# Mutations in a nanobody against a beta-lactamase hydrolase-like protein

The target was the beta-lactamase hydrolase-like protein phosphatase-like domain-containing protein from Hyphomicrobiales.

Target sequence, possibly a single domain: MEIRSVNEDFAVAGQIAPGNVAEIASAGFKSIVCNRPDTEDGAVPHDAVEEAARAAGLEFRFLPVVSGAITQEDVKGMAAILGELPHPVLAYCRSGTRCLNLYGLVQQIKG

Starting nanobody, numbered sequentially along the chain: EVQLLESGGGEVQPGGSLRLSCAASGFTISHYFMSWYRQAPGKQREWVSTILPRGLILYAESVKGRFTISRDNAKNTLYLQMSSLRAEDTAVYYCATLGYDEGLPFPEPLNYWGQGTLVTVKP

All structures and mutational effects were computed, not measured in an experiment.

## L58V

L58V: a worse predicted binder than the starting design, which remained the template for further mutations. Leu58, in the binder's CDR2, had rested against Leu105 on a target helix. The mutant could not be placed reliably on the target, so its contacts were unknown. Valine is also hydrophobic but is shorter, and it may have failed to reach the helix.

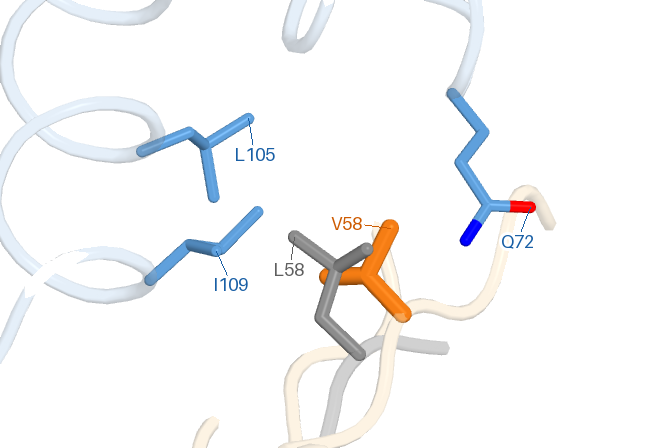
L58V near target Gln72, Leu105 and Ile109, with the old side chain in gray, the new one in orange and target residues in blue. In every panel, a dashed line is a polar contact in that particular model; the text follows the consensus of the predictions, so the two can differ.

## E102Y

Predicted consequence of E102Y: weakened binding. In the template, Glu102 of CDR3 formed a salt bridge with target Arg98, hydrogen-bonded to Ser67 and lay against Thr97. No dependable binding geometry emerged for the mutant. A neutral aromatic ring cannot form a salt bridge, which offered a plausible reason for the loss.

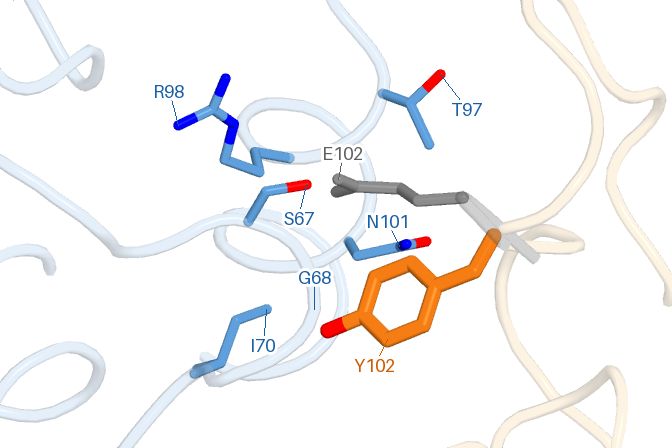
E102Y among target Ser67, Gly68, Ile70, Thr97, Arg98 and Asn101.

## E102Q

Should the binder carry E102Q, its affinity for the target was predicted to fall. Glutamine has nearly the shape of glutamate and can still form hydrogen bonds, but it lacks the charge. Although the mutant's placement was uncertain, this comparison suggested that the pairing with target Arg98 mattered in this template.

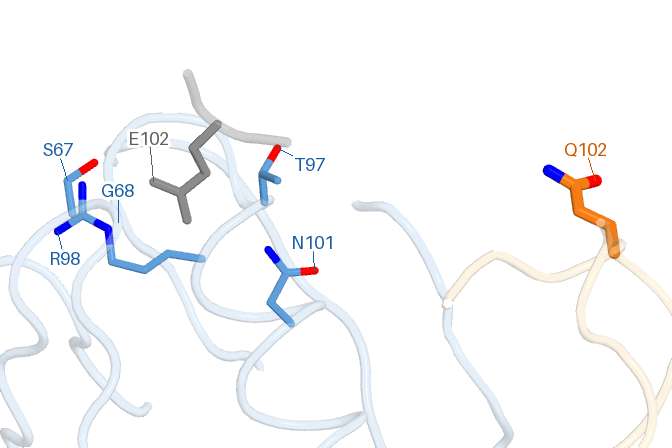
E102Q laid onto the template's pose, beside target Ser67, Thr97 and Arg98.

## L52F, Y100F and P107A

L52F, Y100F and P107A together: a worse binder in the prediction. Leu52 of CDR2 had contacted target Ile70 and Leu105. In CDR3, Tyr100 had leaned on target Thr97 and Leu100, while Pro107 only grazed Thr97. The mutations added bulk, removed a hydroxyl and loosened the backbone, respectively. The resulting complex was too uncertain to interpret, and no single mutation could be blamed.

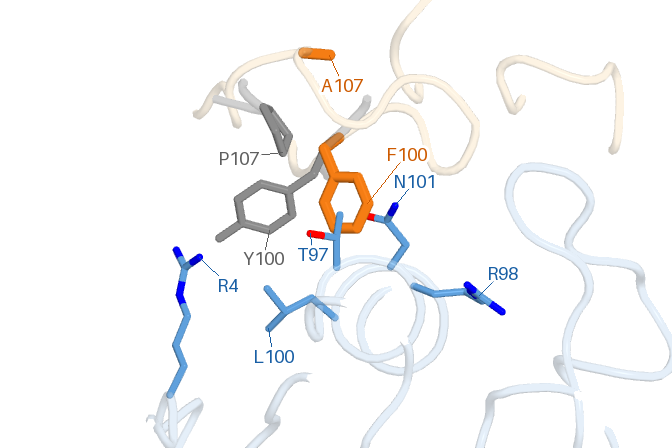
Y100F and P107A laid onto the template's pose, near target Arg4, Thr97, Leu100 and Asn101.

## Y100R

Computed consequence of Y100R: weakened binding. Besides touching target Thr97 and Leu100, the binder's Tyr100 had made a backbone hydrogen bond to target Asn101. The mutant gave no trustworthy arrangement for comparison. A flexible, positive side chain was probably a poor substitute for a ring on this partly nonpolar surface.

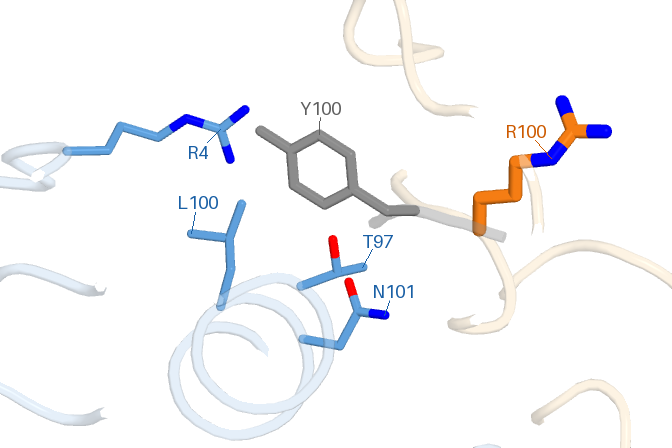
Y100R beside target Arg4, Thr97, Leu100 and Asn101.

## E102N

With E102N in the binder, affinity was expected to fall. Asparagine is neutral and shorter than glutamate, so it could not keep the salt bridge to target Arg98, and its own contacts could not be established. Tyrosine, glutamine and asparagine had all fared worse despite their different shapes, making the lost charge the simplest shared explanation.

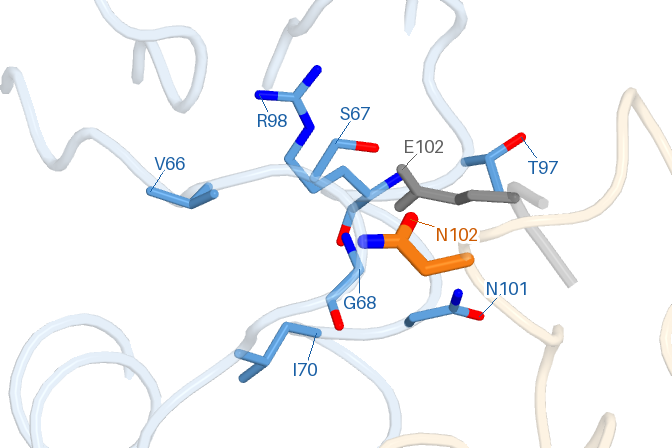
E102N with nearby target residues, including Ser67, Thr97, Arg98 and Asn101.

## Y100G

Y100G: a worse modelled binder, leaving the starting design as the template. Glycine could in principle keep the backbone hydrogen bond to target Asn101, but it had no side chain to cover target Thr97 and Leu100. The mutant's position was again unresolved. Together with Y100R, the result suggested that the ring contributed, through packing or by steadying CDR3.

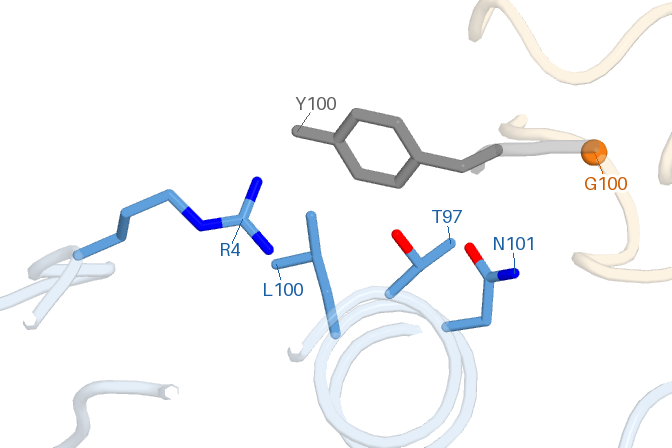
Y100G beside target Arg4, Thr97, Leu100 and Asn101.

## L98F

Predicted consequence of L98F: greatly strengthened binding. Leu98 of CDR3 had only brushed target Gln108, whereas Phe98 sat firmly against it. Other binder residues also gained contacts: framework Tyr37 lay against target Gln108, Leu58 reached Gln72, and Glu102 hydrogen-bonded to Asn101. The larger, flat ring probably filled space beside the target helix and helped the surrounding interface settle. This mutant became the template.

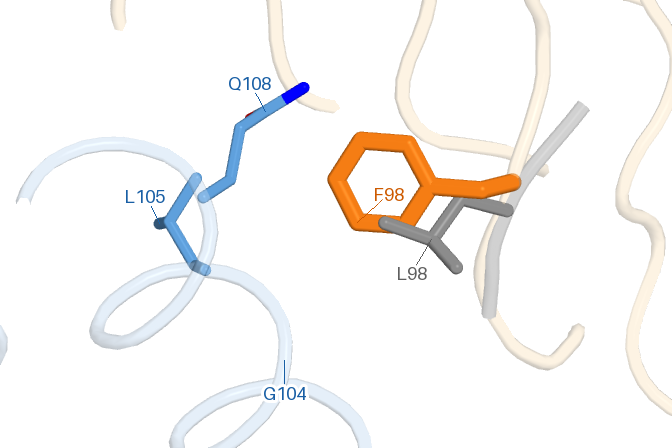
L98F facing target Gly104, Leu105 and Gln108.

## R54G

Should the binder also carry R54G, its affinity was predicted to rise. Arg54 of CDR2 had lain along target Gly68 and Ala69 and hydrogen-bonded to the Gly68 backbone. Gly54 kept only a glancing contact with Gly68, while the binder's Tyr100 gained a hydrogen bond to target Arg4.

The local contacts did not explain the improvement. Possibly, holding a long, charged side chain against this loop had cost more than its hydrogen bond returned. R54G joined L98F in the template.

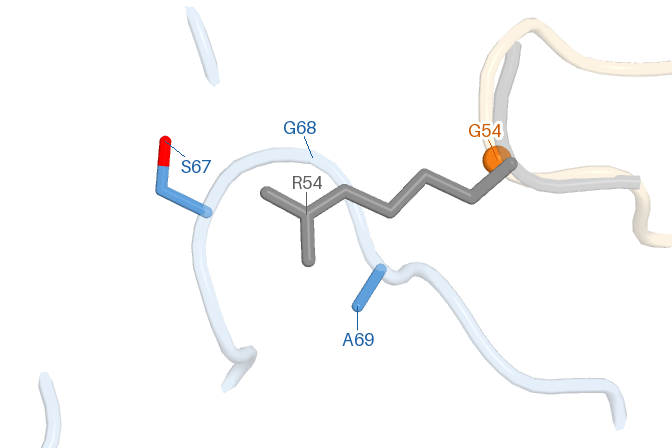
R54G next to target Ser67, Gly68 and Ala69.

## L52G, D101P and P107G

L52G, D101P and P107G together: a better predicted binder. Gly52 gave up the leucine's contacts with target Ile70 and Leu105. In CDR3, Pro101 lightly touched target Thr97, where the aspartate had made no lasting contact, and Gly107 formed a backbone hydrogen bond to target Arg4.

Elsewhere in the binder, Trp47 gained a hydrogen bond to target Gln108, Leu56 reached Leu105, and Phe98 reached Gly104. The binder's Tyr37 lost its packing against Gln108, as did Tyr100 against Thr97 and Asn101. Glycine frees a backbone and proline restricts it, so the loops may have found a better fit, but the credit could not be divided. All three mutations entered the template.

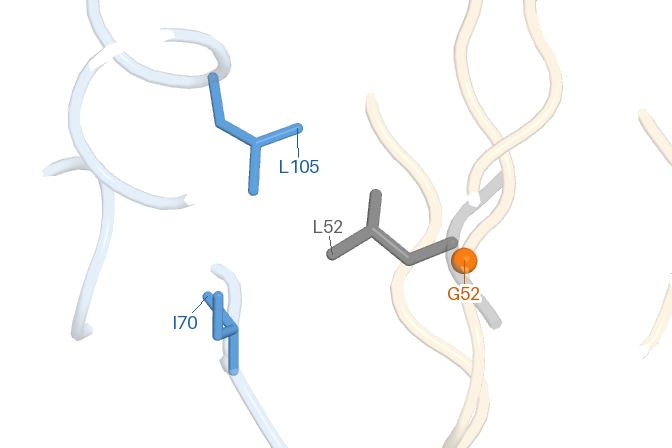
L52G beside target Ile70 and Leu105.

## L58Y

Modelled consequence of L58Y: greatly weakened binding. The binder's Leu58 had by now nestled among target Gln72, Leu105 and Ile109. Tyr58 kept Gln72 and Ile109, added Val75 and hydrogen-bonded to the Gln72 backbone, but it lost Leu105. In CDR3, Tyr100 and Glu102 also gained contacts, with target Thr97 and Ser67 respectively. These additions did not compensate, perhaps because the long, rigid tyrosine fitted poorly in a site that suited leucine.

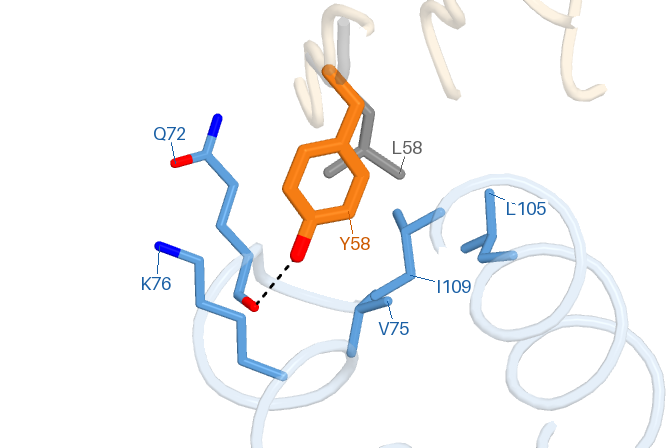
L58Y among target Gln72, Val75, Lys76, Leu105 and Ile109.

## E108R

With E108R in the binder, affinity was expected to hold steady. Neither glutamate nor arginine at this CDR3 position made a persistent contact with the target, which probably explained why the charge could be reversed. Some contacts shifted elsewhere, with the binder's Leu58 exchanging target Leu105 for Val75, for example. The mutation was not kept.

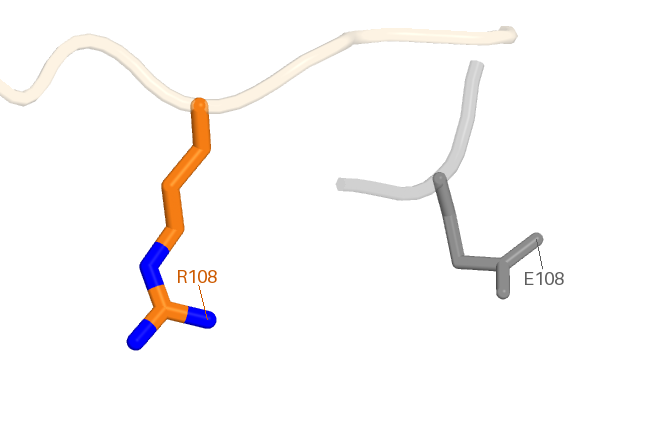
E108R with the template laid onto the mutant's pose and no target residue close enough to draw.

## I57T, G107P and N111D

I57T, G107P and N111D together: essentially no change in predicted binding. Position 57 of CDR2 skimmed target Gln72 with either side chain, and position 111 of CDR3 had no stable partner before or after. The restored Pro107 kept the backbone hydrogen bond to target Arg4, presumably through its carbonyl, since proline has no amide hydrogen. That bond therefore did not require glycine. The template stayed as it was.

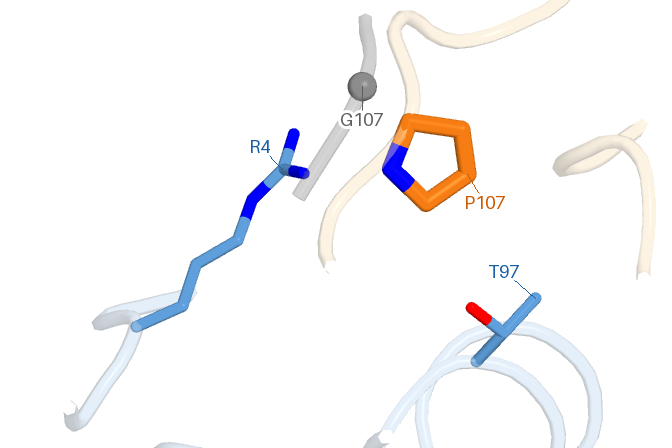
G107P near target Arg4 and Thr97.

## L58K

Computed consequence of L58K: much weaker binding. Where the binder's leucine had fitted closely against target Gln72, Leu105 and Ile109, lysine made only faint contacts with Gln72, Val75, Leu105 and Gln108. Burying a charge on this largely hydrophobic patch was probably unfavorable. Smaller, aromatic and charged replacements had all fallen short of leucine, suggesting that both shape and hydrophobicity mattered.

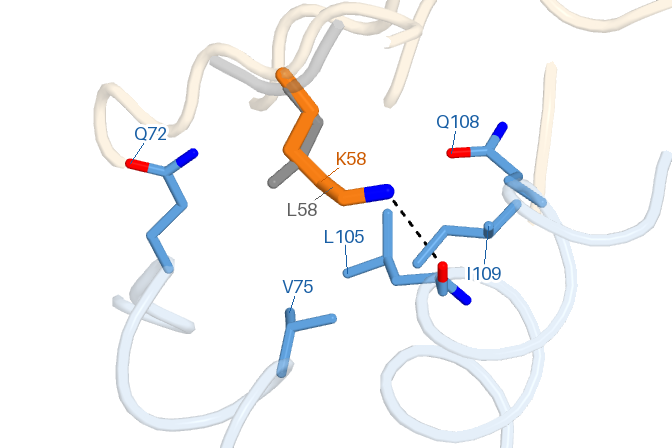
L58K among target Gln72, Val75, Leu105, Gln108 and Ile109.

## S35D

Should the binder carry S35D, its affinity was predicted to fall steeply. Ser35 of CDR1 hydrogen-bonded to target Gln108, and so did Asp35, so that bond did not account for the difference. A carboxylate is costly to remove from water, and it may have suited the crowded surroundings of Gln108 less well than a small hydroxyl.

CDR3 also shifted. Phe106 lost its packing against target Glu2 and Arg4, and Gly107 lost its bond to Arg4, although Tyr100 and Glu102 gained contacts with target Thr97 and Gly68 respectively. Ser35 was retained.

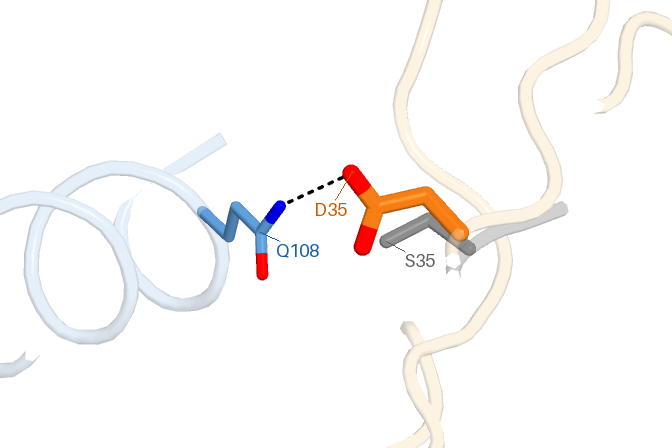
S35D facing target Gln108.

## F33R, T50Y and F98W

F33R, T50Y and F98W together: a far worse binder in the prediction. In CDR1, Arg33 kept the phenylalanine's contact with target Asn101 but lost Leu105. In CDR2, Tyr50 touched Leu105 but gave up the threonine's hydrogen bond to target Gln108. Trp98 met the same target residues as Phe98, namely Gly104, Leu105 and Gln108.

The binder's Leu56 and Leu58 both parted from Leu105. Added bulk and charge may have disturbed the fit around this helix, though no mutation was tested alone. None was carried forward.

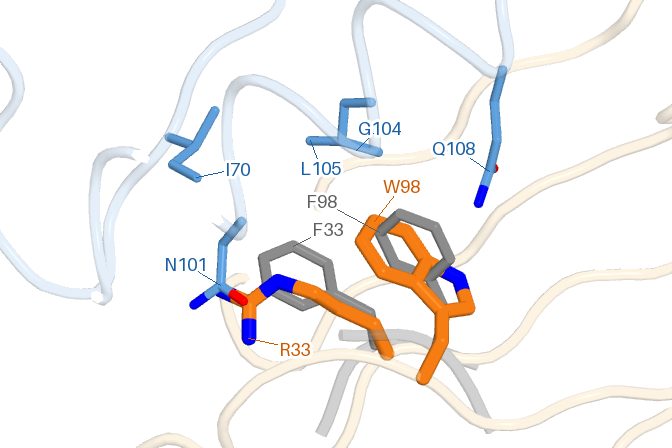
F98W and F33R near target Ile70, Asn101, Gly104, Leu105 and Gln108.

## F106E

Predicted consequence of F106E: preserved binding. Phe106 of CDR3 had rested on target Glu2 and Arg4 and made a backbone hydrogen bond to Arg4. Glu106 had no lasting contact, and the neighboring Gly107 also lost its bond to Arg4. Meanwhile, the binder's Ile57 gained a backbone hydrogen bond to target Gln72, among other shifts. Either the Arg4 region contributed little or the new contacts offset its loss. The template was unchanged.

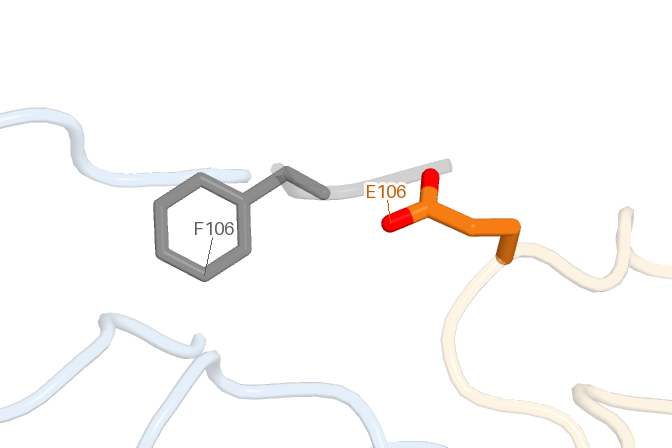
F106E with the template laid onto the mutant's pose and no target residue near enough to show.

## The design with L52G, R54G, L98F, D101P and P107G

The best design of the series carried these five mutations. It was predicted to bind far better than the starting nanobody, and its interface was modelled with confidence.

Final sequence: EVQLLESGGGEVQPGGSLRLSCAASGFTISHYFMSWYRQAPGKQREWVSTIGPGGLILYAESVKGRFTISRDNAKNTLYLQMSSLRAEDTAVYYCATFGYPEGLPFGEPLNYWGQGTLVTVKP

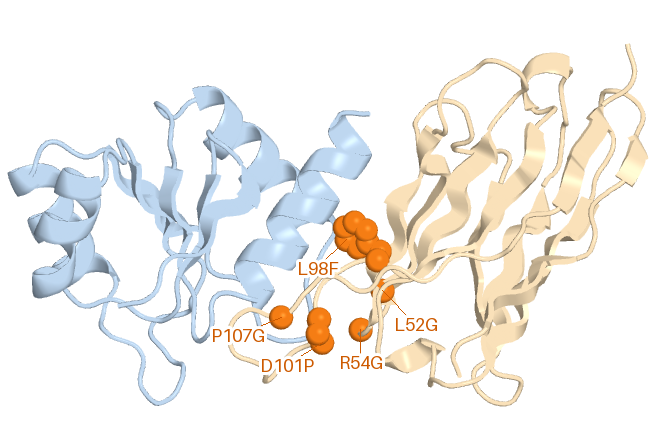
The whole final complex, with the target in pale blue, the binder in pale orange and the side chains that differ from the start as orange spheres.

## What the predictions favored

The predictions favored a close, uncharged fit around the target helix bearing Asn101, Gly104, Leu105, Gln108 and Ile109. The binder's Phe33, Leu56, Leu58 and Phe98 gathered around Leu105, while Ser35, Tyr37, Trp47 and Thr50 hydrogen-bonded to Gln108. Single mutations supported phenylalanine over leucine at binder position 98, leucine at 58, a small neutral hydroxyl at 35, tyrosine at 100 and glycine over arginine at 54. Gly52, Pro101 and Gly107 were favored only as a group.

The changes to avoid were a charge at binder position 35 or 58, a shorter or aromatic side chain at 58, loss of the ring at 100, and the combination of F33R, T50Y and F98W. Glutamate was preferred at 102 in the starting design, although its salt bridge to target Arg98 was not part of the final interface. Binder positions 106 and 108 tolerated changes in charge with little effect on predicted binding.